User: The target is a bacterial type II toxin-antitoxin system toxin of the RelE/ParE family.

Target sequence: MPIIYKIHLARNAERDIEYIFAYLMRERPSAAAKFIYKLEASPARLNYNPARFPKIRERTTRRHTYRRFLFLSYRLVYRIHRNKVLLLRVFHQAQLLRDLE

Starting minibinder sequence: QEEKMNEEIFKVMVIVSLKGFLASMKNGKKPSKKSLRDILEFLDAKAKGGGNKAELKVIEFAIEKLDNDSNDEDDLEKLERLVKELE

Structure prediction before any mutation:
Amino acid sequence: MPIIYKIHLARNAERDIEYIFAYLMRERPSAAAKFIYKLEASPARLNYNPARFPKIRERTTRRHTYRRFLFLSYRLVYRIHRNKVLLLRVFHQAQLLRDLE
Amino acid sequence: QEEKMNEEIFKVMVIVSLKGFLASMKNGKKPSKKSLRDILEFLDAKAKGGGNKAELKVIEFAIEKLDNDSNDEDDLEKLERLVKELE
Repeated sequence: MPIIYKIHLARNAERDIEYIFAYLMRERPSAAAKFIYKLEASPARLNYNPARFPKIRERTTRRHTYRRFLFLSYRLVYRIHRNKVLLLRVFHQAQLLRDLE
Repeated sequence: QEEKMNEEIFKVMVIVSLKGFLASMKNGKKPSKKSLRDILEFLDAKAKGGGNKAELKVIEFAIEKLDNDSNDEDDLEKLERLVKELE
């Protein structure tokens, strides 16, 4: 059987999700629903073979490898540690990623 | 061969959605009932399929209050307590 990764959501990613959802509910409620639908589907994309998605393009001085998964106009930034996928941030694709925790 | 559901992400989605509901009710703004109900129904269906009983209880309470246009302070306070218990 293939290795199944456990998904862990970092606190900063939780805050990102909350911020995005609150904005969408206020400004574009149908987009808020779509955001939830696509976010719910995202763990199934990362439970198996999470190294298949591209590394982020931003340069970092950190020692970790950061990867990204795209959904709608957002990217979900994560790294792989042992048998876990650590979801670190969620933000709009146009936003510049300067620092990771 | 059952699909594993990520309970951590599902729990966050439930909490975020319920907090949005509470914020709308507290600010005196009319919520987008259709969009909010669609989201709660989606989460309800997923909770039933995955055995998420704690989340299911709170989701169904929120749907009931939304359907009945219940805005009284006691219901909002109870919903706040239930959401905090999920956290």

Reply: Every structure and outcome here is a computed prediction, with no experimental check.

User: What does D38P do to the binder?

Reply: It ranks better and becomes the running best. Asp38, in the binder's second helix, only grazes target Tyr37, and proline does the same. New contacts appear farther away, between binder Met5 and target Ile4 and between binder Ile9 and target Leu9. Proline restricts the backbone and may adjust how the binder sits, but the local contacts don't explain the gain.

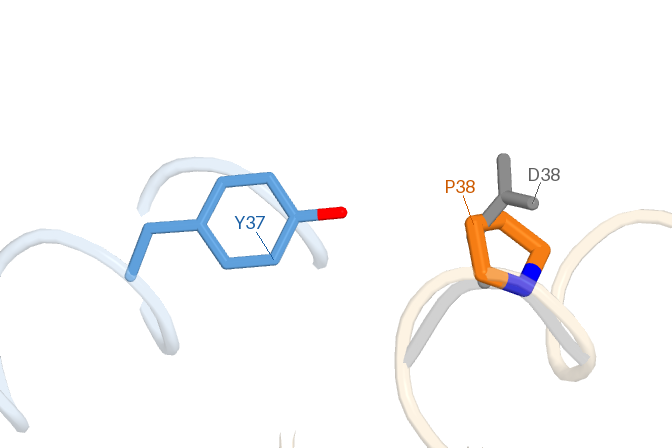
D38P beside target Tyr37, with the old side chain gray, the new one orange and the target blue. The close-ups each come from a single predicted structure, whose polar contacts are dashed; the text counts only contacts that most of the models share.

User: What about I39W?

Reply: That mutant ranks far worse. Ile39, in the second helix, rests against a hydrophobic patch formed by target Phe21, Ala33 and Ile36. With tryptophan there, the binder cannot be placed reliably. The double ring is probably too bulky for the space.

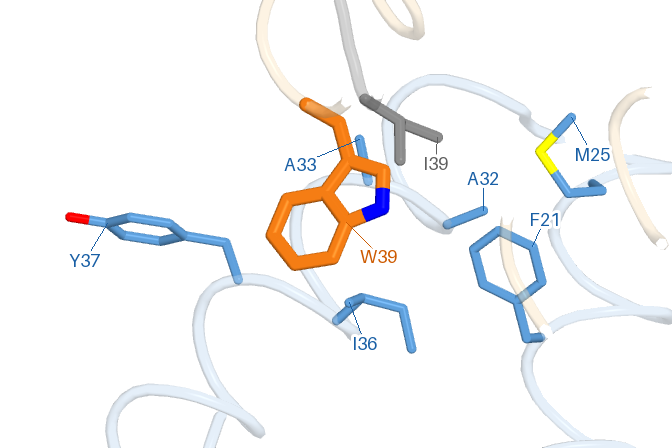
I39W among target Phe21, Met25, Ala33 and Ile36.

User: How do S17A and P38K fare together?

Reply: They bring a large predicted loss. In the first helix, Ser17 brushes target Phe21 and Ile36, while alanine sits against Phe21. Lys38, like the proline, only skims target Tyr37. Binder Ile9 gains target Ile7, but binder Val12 and Pro31 lose target Ile17 and Met25, respectively. Giving up the helpful proline may matter, though neither change is isolated.

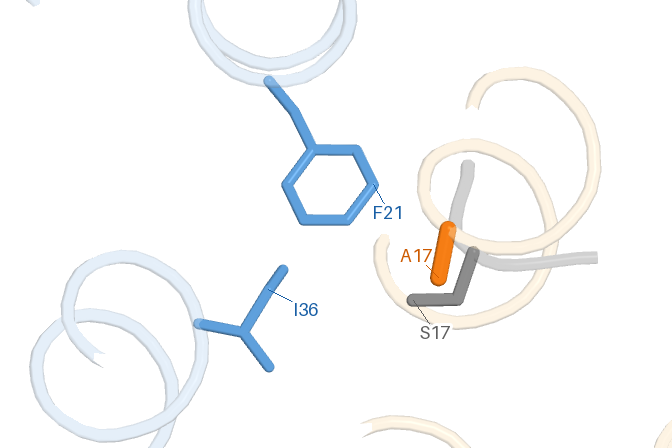
S17A with target Phe21 and Ile36.

User: And K30N with I39N?

Reply: This pair ranks far worse. Binder Lys30, in a loop, has a faint contact with target Arg26 that asparagine drops. Binder Asn39 keeps target Ala33 but loses Phe21 and Ile36, and binder Met5 and Pro31 also lose contacts. A polar amide on a hydrophobic patch is a plausible cause, although K30N may contribute.

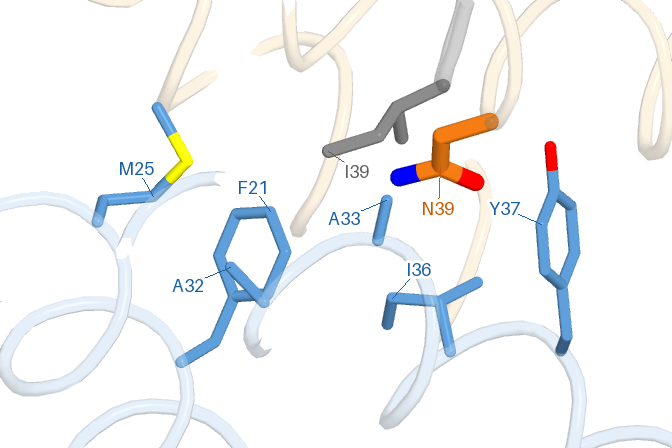
I39N with target Phe21, Ala33, Ile36 and their neighbours.

User: What happens with E8K?

Reply: It ranks worse. Glu8, in the first helix, hydrogen-bonds to target His8 and the backbone of target Leu9. Lysine only grazes target Leu9 and Glu14, and the pose shifts: binder Asn6 and Ile9 leave target Pro43, while binder Met5 trades target Ile4 for Glu40. Lysine's side chain cannot accept hydrogen bonds as a carboxylate does, so the change likely removes an anchor on the target's strand.

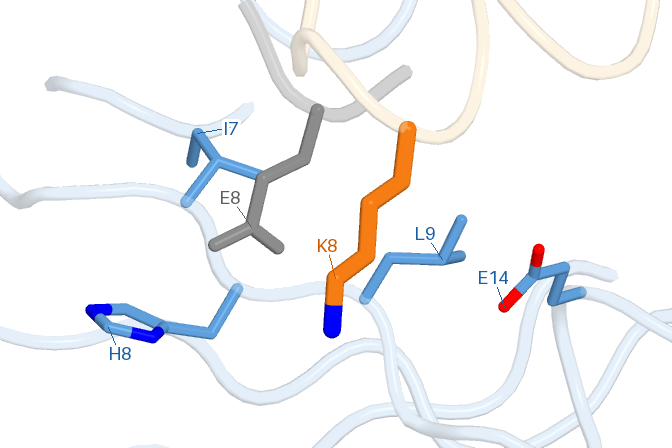
E8K near target Ile7, His8, Leu9 and Glu14.

User: How about V16I plus G20A?

Reply: The result is a predicted gain, and both first-helix changes join D38P in the running best. Ile16 lies against target Glu18 and Phe21, as valine does. Gly20 has no consistent partner, whereas alanine just reaches target Phe21. The extra nonpolar bulk may cover that ring better, and alanine generally favors a helix more than glycine, but the credit can't be divided. The gain comes despite binder Met5 and Val12 losing target Ile4 and Ile17.

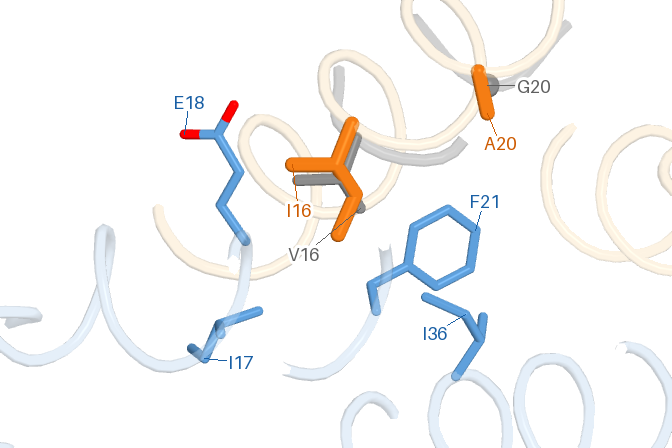
V16I and G20A with target Ile17, Glu18, Phe21 and Ile36.

User: What does I39M give?

Reply: A predicted loss. Methionine meets the same target residues as isoleucine: Phe21, Ala33 and Ile36. Elsewhere, binder Ile16 gains target Ile36 and binder Ala20 gains target Met25, while binder Ser35 leaves target Pro29. Hydrophobicity alone seems insufficient here, and a flexible chain may fit less snugly than a compact, branched one.

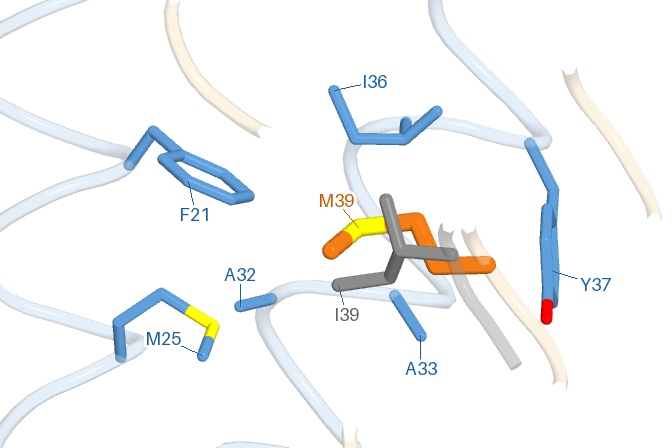
I39M facing target Phe21, Met25, Ala33 and Ile36.

User: And I16H combined with P31K?

Reply: The mutant ranks far worse. In the running best, Ile16 contacts target Glu18 and Phe21, and Pro31, in a loop, leans on target Met25. The mutant's pose is too uncertain to read contacts from. Both changes put polar groups where nonpolar ones meet the target, so either could be responsible.

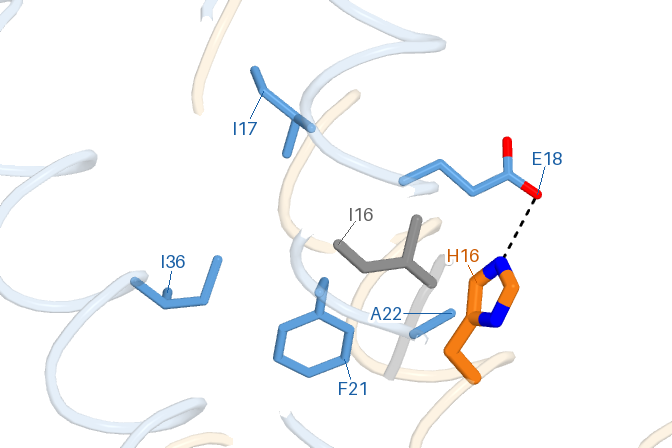
I16H with target Ile17, Glu18, Phe21 and Ile36.

User: How does K19R compare?

Reply: It ranks about the same, so Lys19 stays. In the running best this first-helix lysine only just reaches target Glu18. Arginine forms a salt bridge with it, and binder Glu8 adds contact with target Leu9. The bridge may bring little because charged groups at a surface already interact well with water.

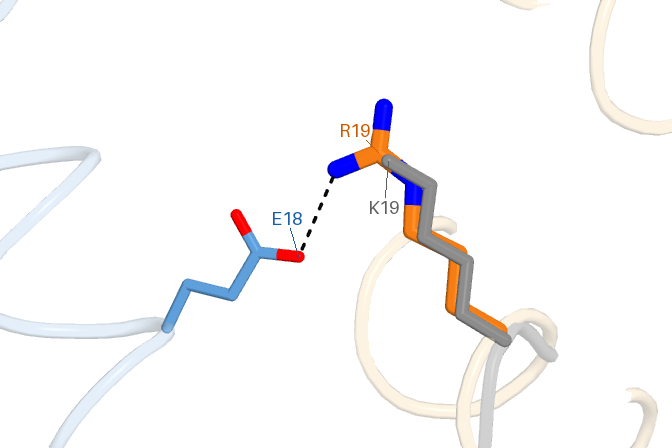
K19R beside target Glu18.

User: What about E8S with F42V?

Reply: Together they produce a large predicted loss. Ser8 lacks the glutamate's hydrogen bonds to target His8 and Leu9 and merely skims Leu9. Phe42, in the second helix, spreads over target Ile36, Tyr37 and Glu40, while valine hardly reaches Ile36. Binder Ile39 and Leu43 pick up contacts, and binder Ile9 loses target Leu39. Both replacements look too short for their sites, but their shares of the loss are unknown.

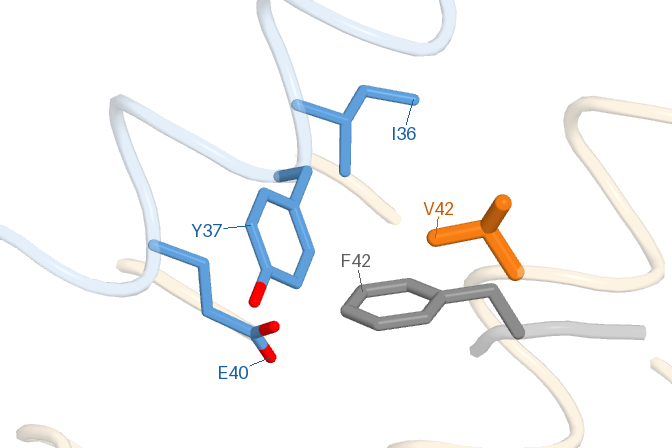
F42V with target Ile36, Tyr37 and Glu40.

User: And L36H with F42A?

Reply: This also ranks far worse. His36, in the binder's second helix, keeps the leucine's contact with target Met25. Binder Ala42 retains only target Tyr37, and binder Ile39 exchanges target Ile36 for Met25. Both mutants that shrink Phe42 fare badly, suggesting that its broad ring matters, though each carries another change.

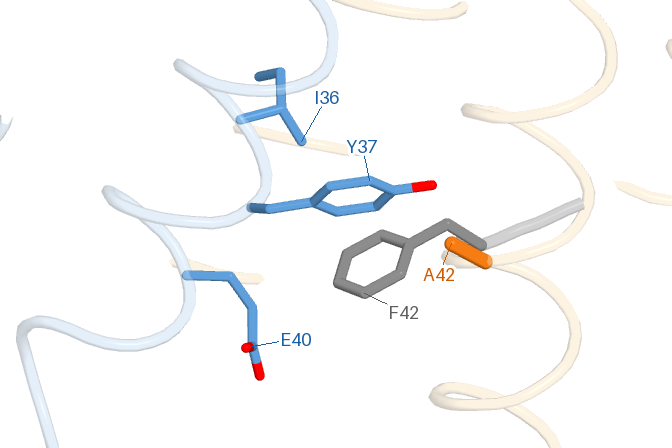
F42A near target Ile36, Tyr37 and Glu40.

User: What does S24A do?

Reply: The ranking is essentially unchanged, and the change isn't kept. Neither serine nor alanine at this first-helix position makes lasting contact with the target, which fits the neutral result.

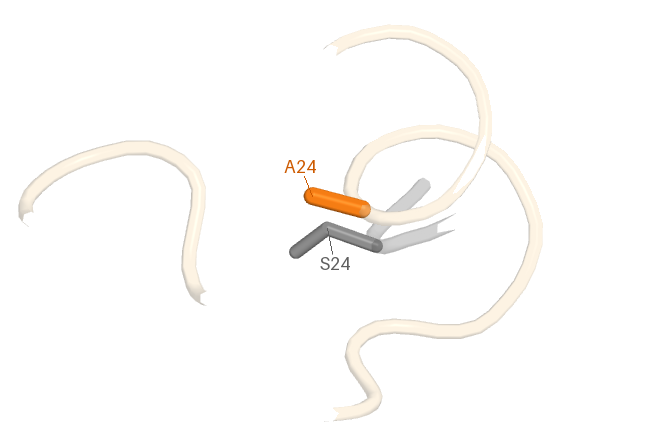
S24A, with no target residue close enough to draw.

User: And E3D?

Reply: It comes out about level with the running best, which keeps Glu3. That residue, in the binder's opening loop, touches target Ala44. The shorter aspartate loses the contact, while binder Glu8 gains one with target Leu9. The Ala44 contact appears dispensable.

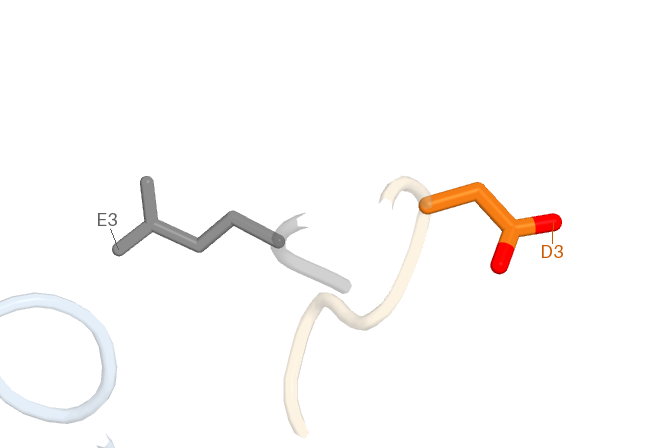
E3D, with the old binder laid onto the new pose and no target residue near enough to draw.

User: What if E3D comes with S17N?

Reply: Then the mutant ranks worse. Asp3 again lets go of target Ala44, and Asn17 presses against target Phe21, where serine lightly touches Phe21 and Ile36. Since E3D alone is neutral, S17N is the likely cause. A larger polar group may be awkward beside this hydrophobic patch, though that wouldn't account for the earlier mutant containing S17A.

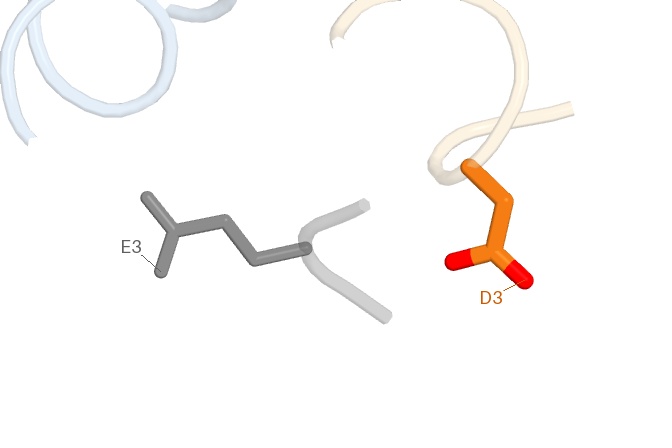
E3D in this mutant, with the old binder overlaid on the new pose and no target residue within drawing range.

User: How does I39Y fare?

Reply: It is a large predicted loss. Tyrosine holds on to target Ala33 but gives up Phe21 and Ile36. Binder Ser17 and Ala20 settle against target Phe21 and binder Ile16 gains target Ile17, while binder Ile9 loses target Leu39. As with tryptophan, a big aromatic side chain seems unable to sit where isoleucine does.

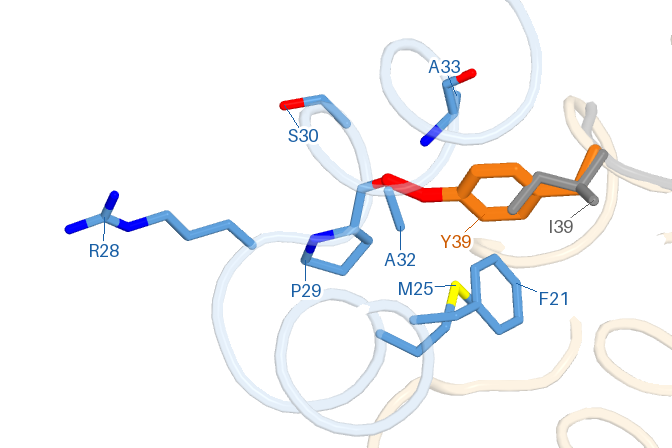
I39Y with target Phe21, Met25, Pro29 and Ala33.

User: What comes of E3G together with A54K?

Reply: The pair ranks about the same as the running best, and neither change is kept. Glycine at binder position 3 gives up the glutamate's contact with target Ala44, again suggesting that it contributes little. Position 54, in the binder's third helix, has no consistent partner on the target as either alanine or lysine.

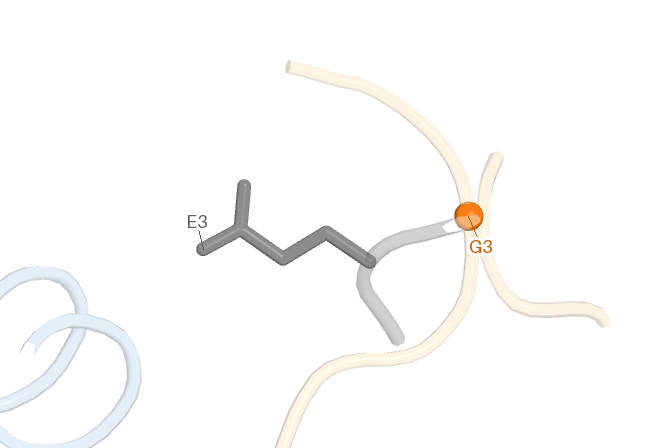
E3G, with the old binder superimposed on the new pose and no target residue close enough to show.

User: What about L43P?

Reply: It ranks far worse. Leu43, in the second helix, makes only glancing contact with target Ile36, yet proline leaves the binder without a dependable pose. Proline lacks the backbone hydrogen needed for helical hydrogen bonding, so damage to the fold is a reasonable inference. Its benefit at position 38 shows how much the location matters.

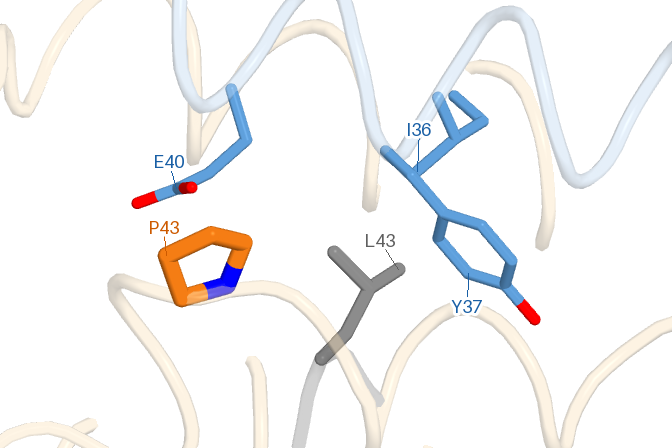
L43P, laid onto the earlier design's pose, with target Ile36, Tyr37 and Glu40.

User: And M13L?

Reply: This mutant ranks better and becomes the running best. Leu13, in the first helix, nestles against target Ile36, Leu39 and Glu40, just as methionine does. Binder Glu8 gains contact with target Leu9, and binder Ile9 loses target Leu39. The unchanged partners don't explain the gain, but the less flexible leucine may fill this largely hydrophobic site more neatly.

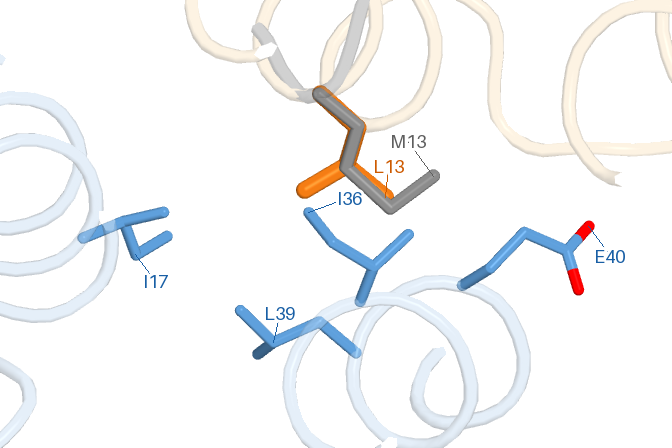
M13L among target Ile17, Ile36, Leu39 and Glu40.

User: Which design is best overall?

Reply: The one carrying M13L, V16I, G20A and D38P. It ranks far better than the start, and its interface is predicted with confidence.

Final sequence: QEEKMNEEIFKVLVIISLKAFLASMKNGKKPSKKSLRPILEFLDAKAKGGGNKAELKVIEFAIEKLDNDSNDEDDLEKLERLVKELE

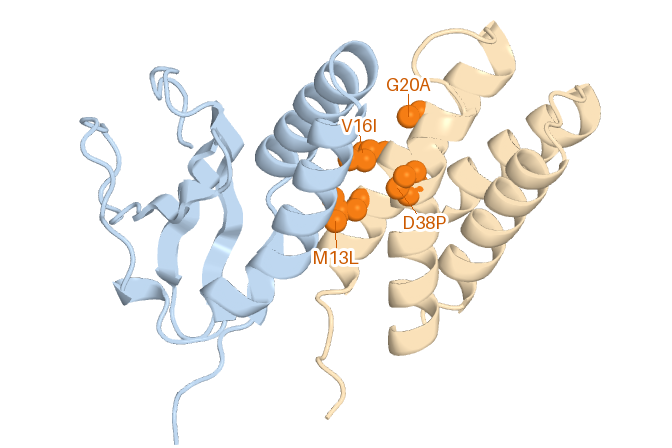
The whole final complex, with the target pale blue, the binder pale orange and the side chains that differ from the start as orange spheres.

User: What does this target want from a binder?

Reply: The predictions favor branched hydrophobic side chains against the target's helical face around Phe21, Ala33, Ile36 and Leu39. Binder Leu13, Ile16 and Ile39 supply them, with isoleucine ahead of every alternative tried at 39. The broad ring of binder Phe42 covers target Ile36, Tyr37 and Glu40, while binder Pro31 and Leu36 meet target Met25. Pro38 is favored despite little direct contact, as is Ala20 when paired with Ile16.

Polar contacts surround that core. Binder Asn6 and Glu8 hydrogen-bond to the target strand from Ile7 to Leu9, and position 8 appears to need an acceptor with glutamate's reach. In the final model, binder Lys19 and Lys46 form salt bridges with target Glu18 and Glu40, respectively.

The predictions argue against aromatic or flexible replacements at binder position 39, lysine at 8, proline at 43 and probably asparagine at 17. Less certainly, because the changes come in pairs, they also disfavor polar side chains at 16, 31 or 39 and small ones at 42.